The surface that the binder covered on its target, the ferric uptake regulation protein of a Planctomycetota bacterium, was formed mostly by helices, with a strand and neighbouring loops alongside. It combined alanine, leucine, proline and tyrosine side chains with charged groups of both signs.

The target had this sequence: MSEDMDTRTKAKTIEQALRNRGVRWTGQRQAIIEALVNTEEHLTAEELLHASRAIDESVSAPTVYRTLNLLVEAGMVSKRVFQGDSACYELLLGKGHHHHLIDVESGNIIEFTNEQLDELLDEFAAEKGYRIACHKVELFAVPINKPAPSDKPTAKPKKR

The starting design was a helical minibinder of 86 residues: MPSAEQILSELRKSFKRRYGSTAGYELLVENGTPAAIDYAVDAFVLNYFENPELYSGLGEPLDKDDEDAMHAFDRAAKRALREAAQ

Predicted starting complex, target first:
């Protein structure tokens, strides 16, 4: 049976990692992990709580927060805090390297991957005798050129 | 443990921070069902756990490894708003 192998494998890997850290495995944590592995992008703890309750309505806010905190400590989830907002969490296991370019003026976030960047990081770690288990790059930046706002949004830049 | 008054004060402020107004808080106090109250409190509790520095009116932050204290706070916050809504 090969159905859902990626999500099921992720869930088992997470379960084992938490059990190895002495965490009691409960139905609530099962529901939280199931919701987390079925998420393609980052989410807030509140969004995870809501998604978890679709699976097990007894899931509580403290259990969600504690589970996320344990996963961050285990290096399986990244936590990001953007200005003025709730923290965002992203499962690192089984994903390509998802990086963020944050426009600090607008708050827009561009998610990207880059194989050459990832290879460079792997080469650096290997030179030091390490294999990267996971990593994340965050670039805080401003636009180089801002298009002038106008009533005619279809205008294209033209060479002079 | 923060008092009910401290919790309600910070909860009300959290509505202004999150929604730009305390009107939703006031409606919950006036007409909130237990389910609506718990929904709003869940958002507040999670934000407090993640950003205790924003909630100085609640005193010293909870130990993030003290699961029992977190559950006690969750219950206290829900009780505080449910009692205020009576």
């Amino acid at each position: 049976m090969s159905e859902d192998m990626d999500t099921r494998t992720k869930a088992k890997t997470i379960e084992q990692a938490l059990r190895n850290r002495g965490v009691r495995w409960t139905g609530q944590r099962q529901a939280i992990i199931e919701a987390l592995v079925n998420t393609e992008e980052h989410l807030t703890a509140e969004e995870l709580l809501h998604a978890s309750r679709a699976i097990d309505e007894s899931v509580s806010a403290p259990t969600v927060y504690r589970t996320l905190n344990l996963l961050v400590e285990a290096g399986m989830v990244s936590k990001r805090v953007f200005q003025g907002d709730s923290a965002c969490y992203e499962l690192l296991l089984g994903k390509g390297h998802h990086h963020h370019l944050i426009d600090v003026e607008s708050g827009n976030i561009i998610e990207f991957t880059n194989e050459q960047l990832d290879e460079l990081l792997d080469e650096f770690a290997a030179e030091k005798g390490y294999r990267i288990a996971c990593h994340k790059v965050e670039l805080f930046a401003v636009p180089i050129n801002k298009p002038a706002p106008s009533d005619k949004p279809t205008a294209k830049p033209k060479k002079r | 443990m923060p008092s009910a008054e401290q919790i309600l004060s910070e909860l009300r402020k959290s509505f202004k921070r999150r929604y730009g107004s305390t009107a939703g808080y006031e409606l919950l106090v006036e007409n909130g069902t237990p389910a609506a109250i718990d929904y709003a409190v869940d958002a507040f509790v999670l934000n407090y756990f993640e950003n205790p520095e924003l909630y100085s009116g609640l005193g010293e932050p909870l130990d993030k490894d003290d699961e029992d204290a977190m559950h006690a706070f969750d219950r206290a916050a829900k009780r505080a708003l449910r009692e205020a809504a009576q």

All structures and binding effects described here were computed rather than measured, and experiments might disagree. Each trial was made on the best design so far, called the current lead, and compared with it.

The first trial made the substitution R18N in helix 1 of the binder, where Arg18 formed a salt bridge with the target's Glu46. The change was predicted to weaken binding, and the starting design remained the current lead. The variant could not be placed reliably on the target, but a short, neutral asparagine was probably a poor stand-in for a long, positive side chain.

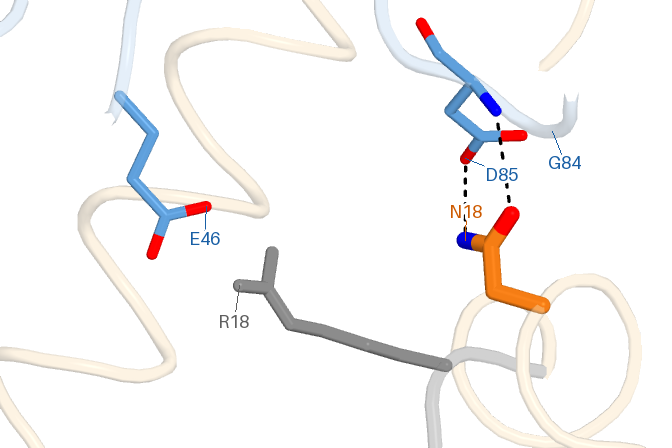
R18N is shown with target residues Glu46, Gly84 and Asp85, with the old side chain in gray, the new one in orange and the target's residues in blue. Each close-up shows one of several predicted models, with close polar atoms joined by dashes; some don't hold up in repeat predictions, and the text doesn't count them.

Trial 2 introduced L27A in binder helix 2, at a leucine with no stable target contact. This substitution was predicted to strengthen binding and was carried forward. The alanine made no lasting contact either, so the contacts did not explain the gain.

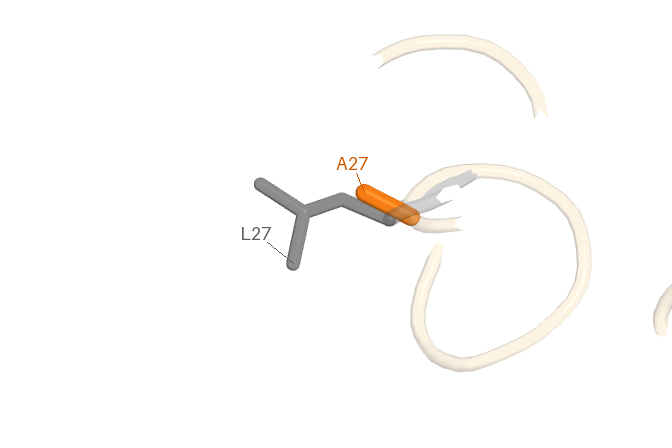
L27A is shown with no target residue near enough to draw.

In trial 3, E67I replaced a glutamate of binder helix 4 that formed salt bridges with the target's Arg29 and Arg66 and packed against the latter. Predicted binding weakened, and the glutamate stayed. Isoleucine lay against the target's Pro62 and Arg66, but nonpolar contact apparently could not make up for losing a negative charge beside these arginines.

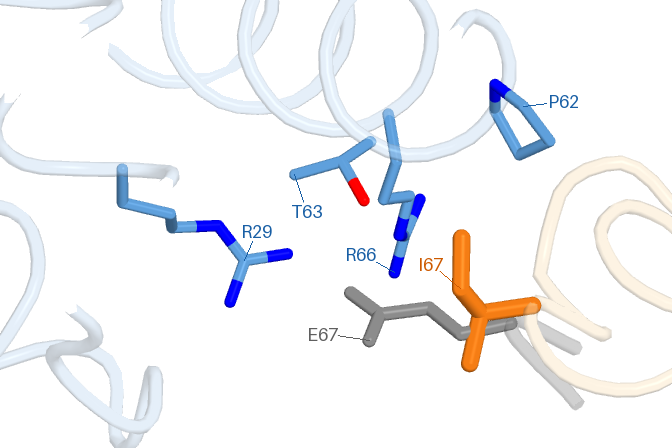
E67I is shown with target residues Arg29, Pro62, Thr63 and Arg66.

Trial 4 combined A23E and K64L. The binder's Ala23, in helix 2, had no consistent target contact, while its loop residue Lys64 made a backbone hydrogen bond with the target's Arg66. Together the substitutions were predicted to strengthen binding, and both entered the current lead. The new leucine rested on the target's Tyr65, whereas the new glutamate found no regular partner. Covering the aromatic ring may have helped, although neither change was tested alone.

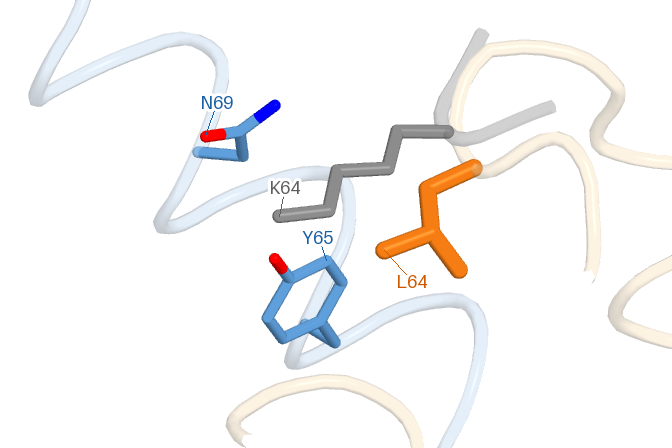
K64L is shown with target residues Tyr65 and Asn69.

Trial 5, R18A, returned to the binder arginine that paired with the target's Glu46. The substitution was predicted to weaken binding and was dropped. Alanine kept no hold on the target. Like asparagine, it lacked both reach and positive charge, which suggested that the salt bridge was useful.

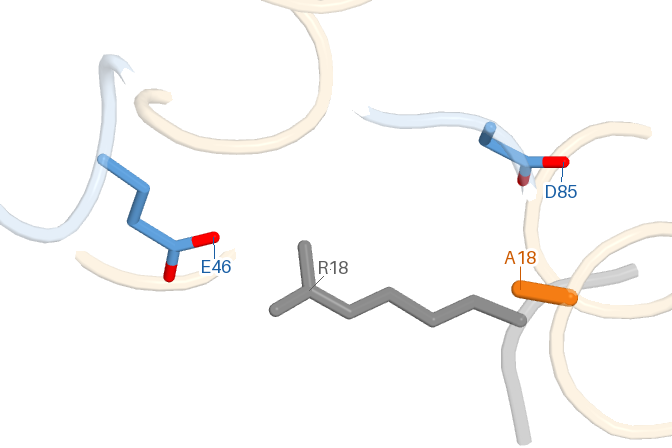
R18A is shown with target residues Glu46 and Asp85.

Trial 6 made E50A in helix 3. The binder's Glu50 lay against the target's Tyr65 and formed hydrogen bonds with the target's Tyr89 and Ala87 backbone. A large weakening of binding was predicted, and the current lead stood. Alanine only grazed the target's Tyr65, and the loss of the hydrogen bonds, which a methyl group cannot form, was the likely cause.

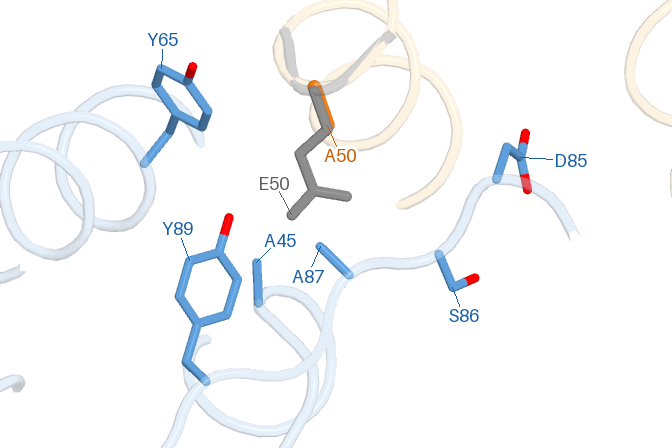
E50A is shown with nearby target residues, including Tyr65, Ala87 and Tyr89.

In trial 7, E50Y exchanged the same glutamate, with its contacts to the target's Tyr65, Ala87 and Tyr89, for an aromatic residue. This too was predicted to weaken binding greatly and was discarded. No dependable bound arrangement emerged. Tyrosine can form hydrogen bonds, but its bulky ring probably could not put an acceptor where the carboxylate had been.

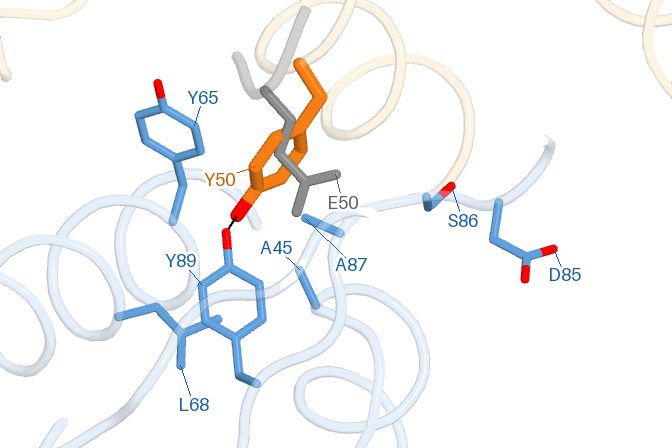
E50Y is shown with nearby target residues, including Tyr65, Leu68, Ala87 and Tyr89.

Trial 8 brought together R18H, F49V and D74M. The binder's Arg18 paired with target Glu46, its Phe49 in helix 3 covered target Pro62 and Tyr65, and its Asp74 in helix 4 touched the same proline. The set was predicted to weaken binding sharply, and none of it was kept. The variant's position was too uncertain to assign contacts. A lost charge and a smaller hydrophobic side chain were plausible causes, but the effects could not be separated.

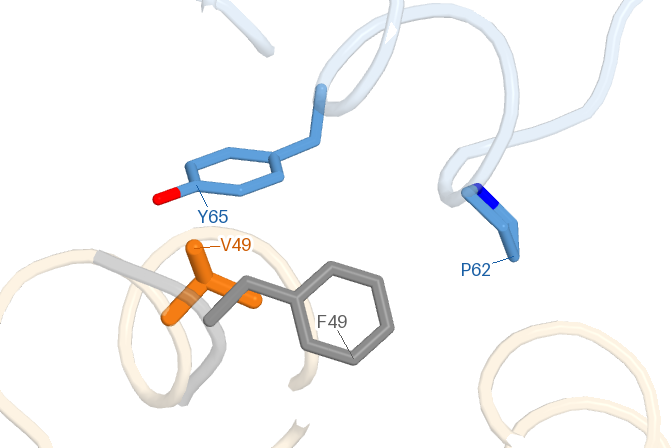
F49V is shown with target residues Pro62 and Tyr65, with the variant superimposed on the earlier design.

The substitution in trial 9 was M70Q, at a methionine of binder helix 4 that also packed against the target's Pro62 and Tyr65. Predicted binding became much weaker, so methionine was retained. Glutamine merely brushed those residues. Because the two side chains are similar in length, the result suggested that this patch needed a nonpolar partner.

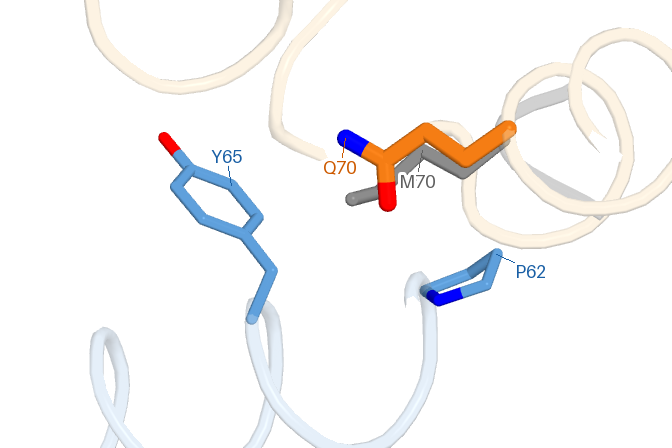
M70Q is shown with target residues Pro62 and Tyr65.

Trial 10 combined R17I, F49V and E67A. The binder's Arg17, in helix 1, lightly touched target Asp85, its Phe49 lay on target Pro62 and Tyr65, and its Glu67 bridged target Arg29 and Arg66. The combination was predicted to weaken binding severely and was set aside. It gave no trustworthy placement on the target. Losing the aromatic ring and the salt bridges may both have mattered, though no single substitution could be blamed.

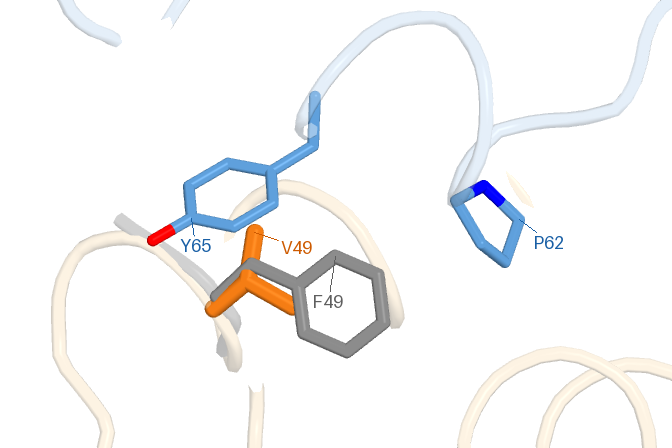
F49V is shown beside target residues Pro62 and Tyr65.

In trial 11, S14F replaced a serine of binder helix 1 that had no persistent target contact. The change was predicted to strengthen binding and joined the current lead. Phenylalanine made no stable contact itself. Elsewhere, the binder's Arg18 gained a hydrogen bond to target Ser86, and its Leu46 lost contact with target Leu49. A small shift in how the binder sat was a possible explanation.

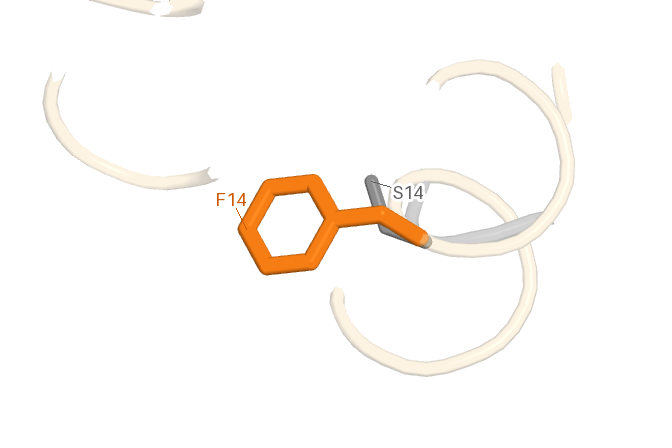
S14F is shown with no target residue close enough to appear.

Trial 12, E50K, reversed the charge of the binder glutamate that engaged the target's Tyr65, Ala87 and Tyr89. Binding was predicted to weaken greatly, and the current lead was unchanged. Lysine instead hydrogen-bonded to the backbone of target Asp85 and leaned on target Ala87, while the bond between binder Arg18 and target Ser86 disappeared. Taken with alanine and tyrosine, this pointed to a need for a well-placed carboxylate, whose role as an acceptor lysine could not fill.

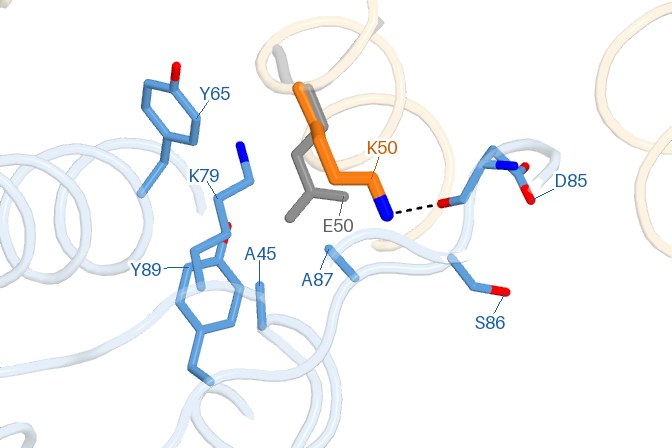
E50K is shown with nearby target residues, including Tyr65, Asp85, Ala87 and Tyr89.

Trial 13 introduced Y39R, D74Y and R75Q. The binder's Tyr39, in helix 3, packed against target His50. In helix 4, its Asp74 touched target Pro62 and its Arg75 had no regular partner on the target. The substitutions were predicted to strengthen binding, and all three were kept. The new Tyr74 hydrogen-bonded to target Arg53 and covered target Ala61 and Pro62, while the other new residues made no lasting contacts. The binder's His71 also gained a hydrogen bond to target Thr63, and its Lys78 no longer sat near the like charge of target Arg53. The tyrosine offered a plausible explanation, but its contribution was not isolated.

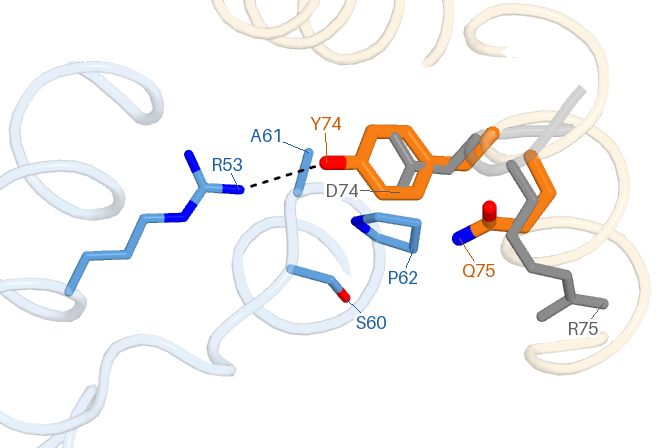
D74Y and R75Q are shown with target residues Arg53, Ser60, Ala61 and Pro62.

Trial 14 tested A35E in binder helix 3, where the alanine had no stable target contact. Predicted binding was essentially unchanged, and the substitution was not adopted. Glutamate did not engage the target either, which probably accounted for the tolerance.

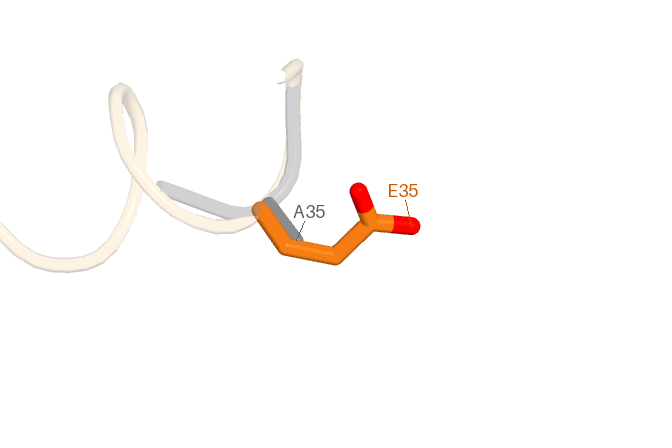
A35E is shown with no target residue within drawing range.

In trial 15, A35E was accompanied by A40Q and N47D, all in binder helix 3. Neither alanine contacted the target consistently, but the binder's Asn47 hydrogen-bonded to target Asp85. The set left predicted binding about the same, so the current lead stood. None of the new residues held a target contact, suggesting that the hydrogen bond was dispensable or that the other changes offset its loss.

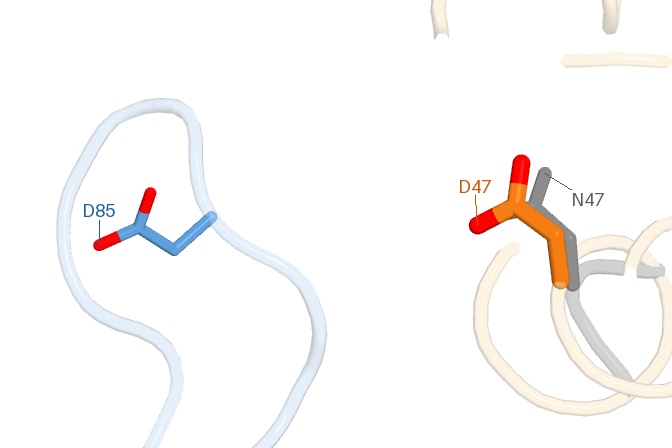
N47D is shown with target residue Asp85.

Trial 16 made E26D and V29I in binder helix 2 and T33S in the following loop, all at positions without persistent target contacts. No appreciable change in binding was predicted, and they were not carried forward. The replacements also stayed out of the interface and were probably too conservative to disturb it.

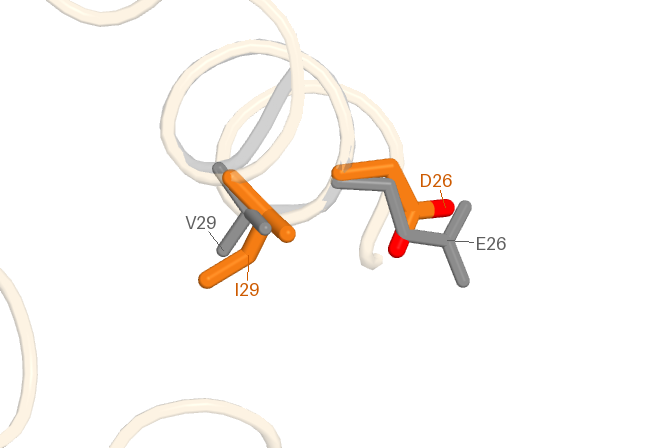
E26D and V29I are shown with no target residue near enough to draw.

The best design overall came from trial 13 and carried S14F, A23E, L27A, Y39R, K64L, D74Y and R75Q. Together these were predicted to strengthen binding greatly over the start, and the interface was modelled with confidence.

Its sequence was: MPSAEQILSELRKFFKRRYGSTEGYEALVENGTPAAIDRAVDAFVLNYFENPELYSGLGEPLDLDDEDAMHAFYQAAKRALREAAQ

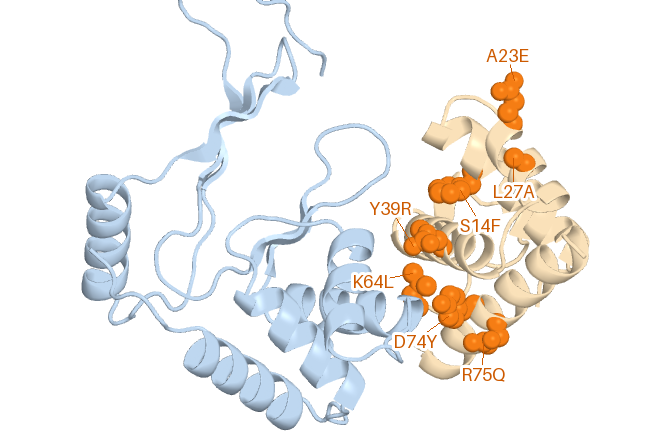
The whole final complex is shown with the target in pale blue, the binder in pale orange and the side chains that differ from the start as orange spheres.

The predictions favored a binder whose helices 3 and 4 covered the target's Pro62 and Tyr65 with large nonpolar side chains, as Met70 and Phe49 did, although the phenylalanine was only changed in combinations. Nearby, binder Leu46 lay over target Ala45, Glu46 and Ala61, and binder Asp42 paired with target Arg53, but neither position was varied. A tyrosine at binder position 74, able both to pack and to hydrogen-bond, belonged to a favorable combination.

Around this centre, the predictions favored specific charged residues on the binder: above all Glu50, facing the target's Ala87 backbone and Tyr89, then Glu67 beside target Arg29 and Arg66, and Arg18 opposite target Glu46. They disfavored removing these charges, putting a small, aromatic or positive residue at position 50, and making position 70 polar. Binder positions outside the interface, such as 14 and 27, offered further predicted gains that direct contacts did not explain.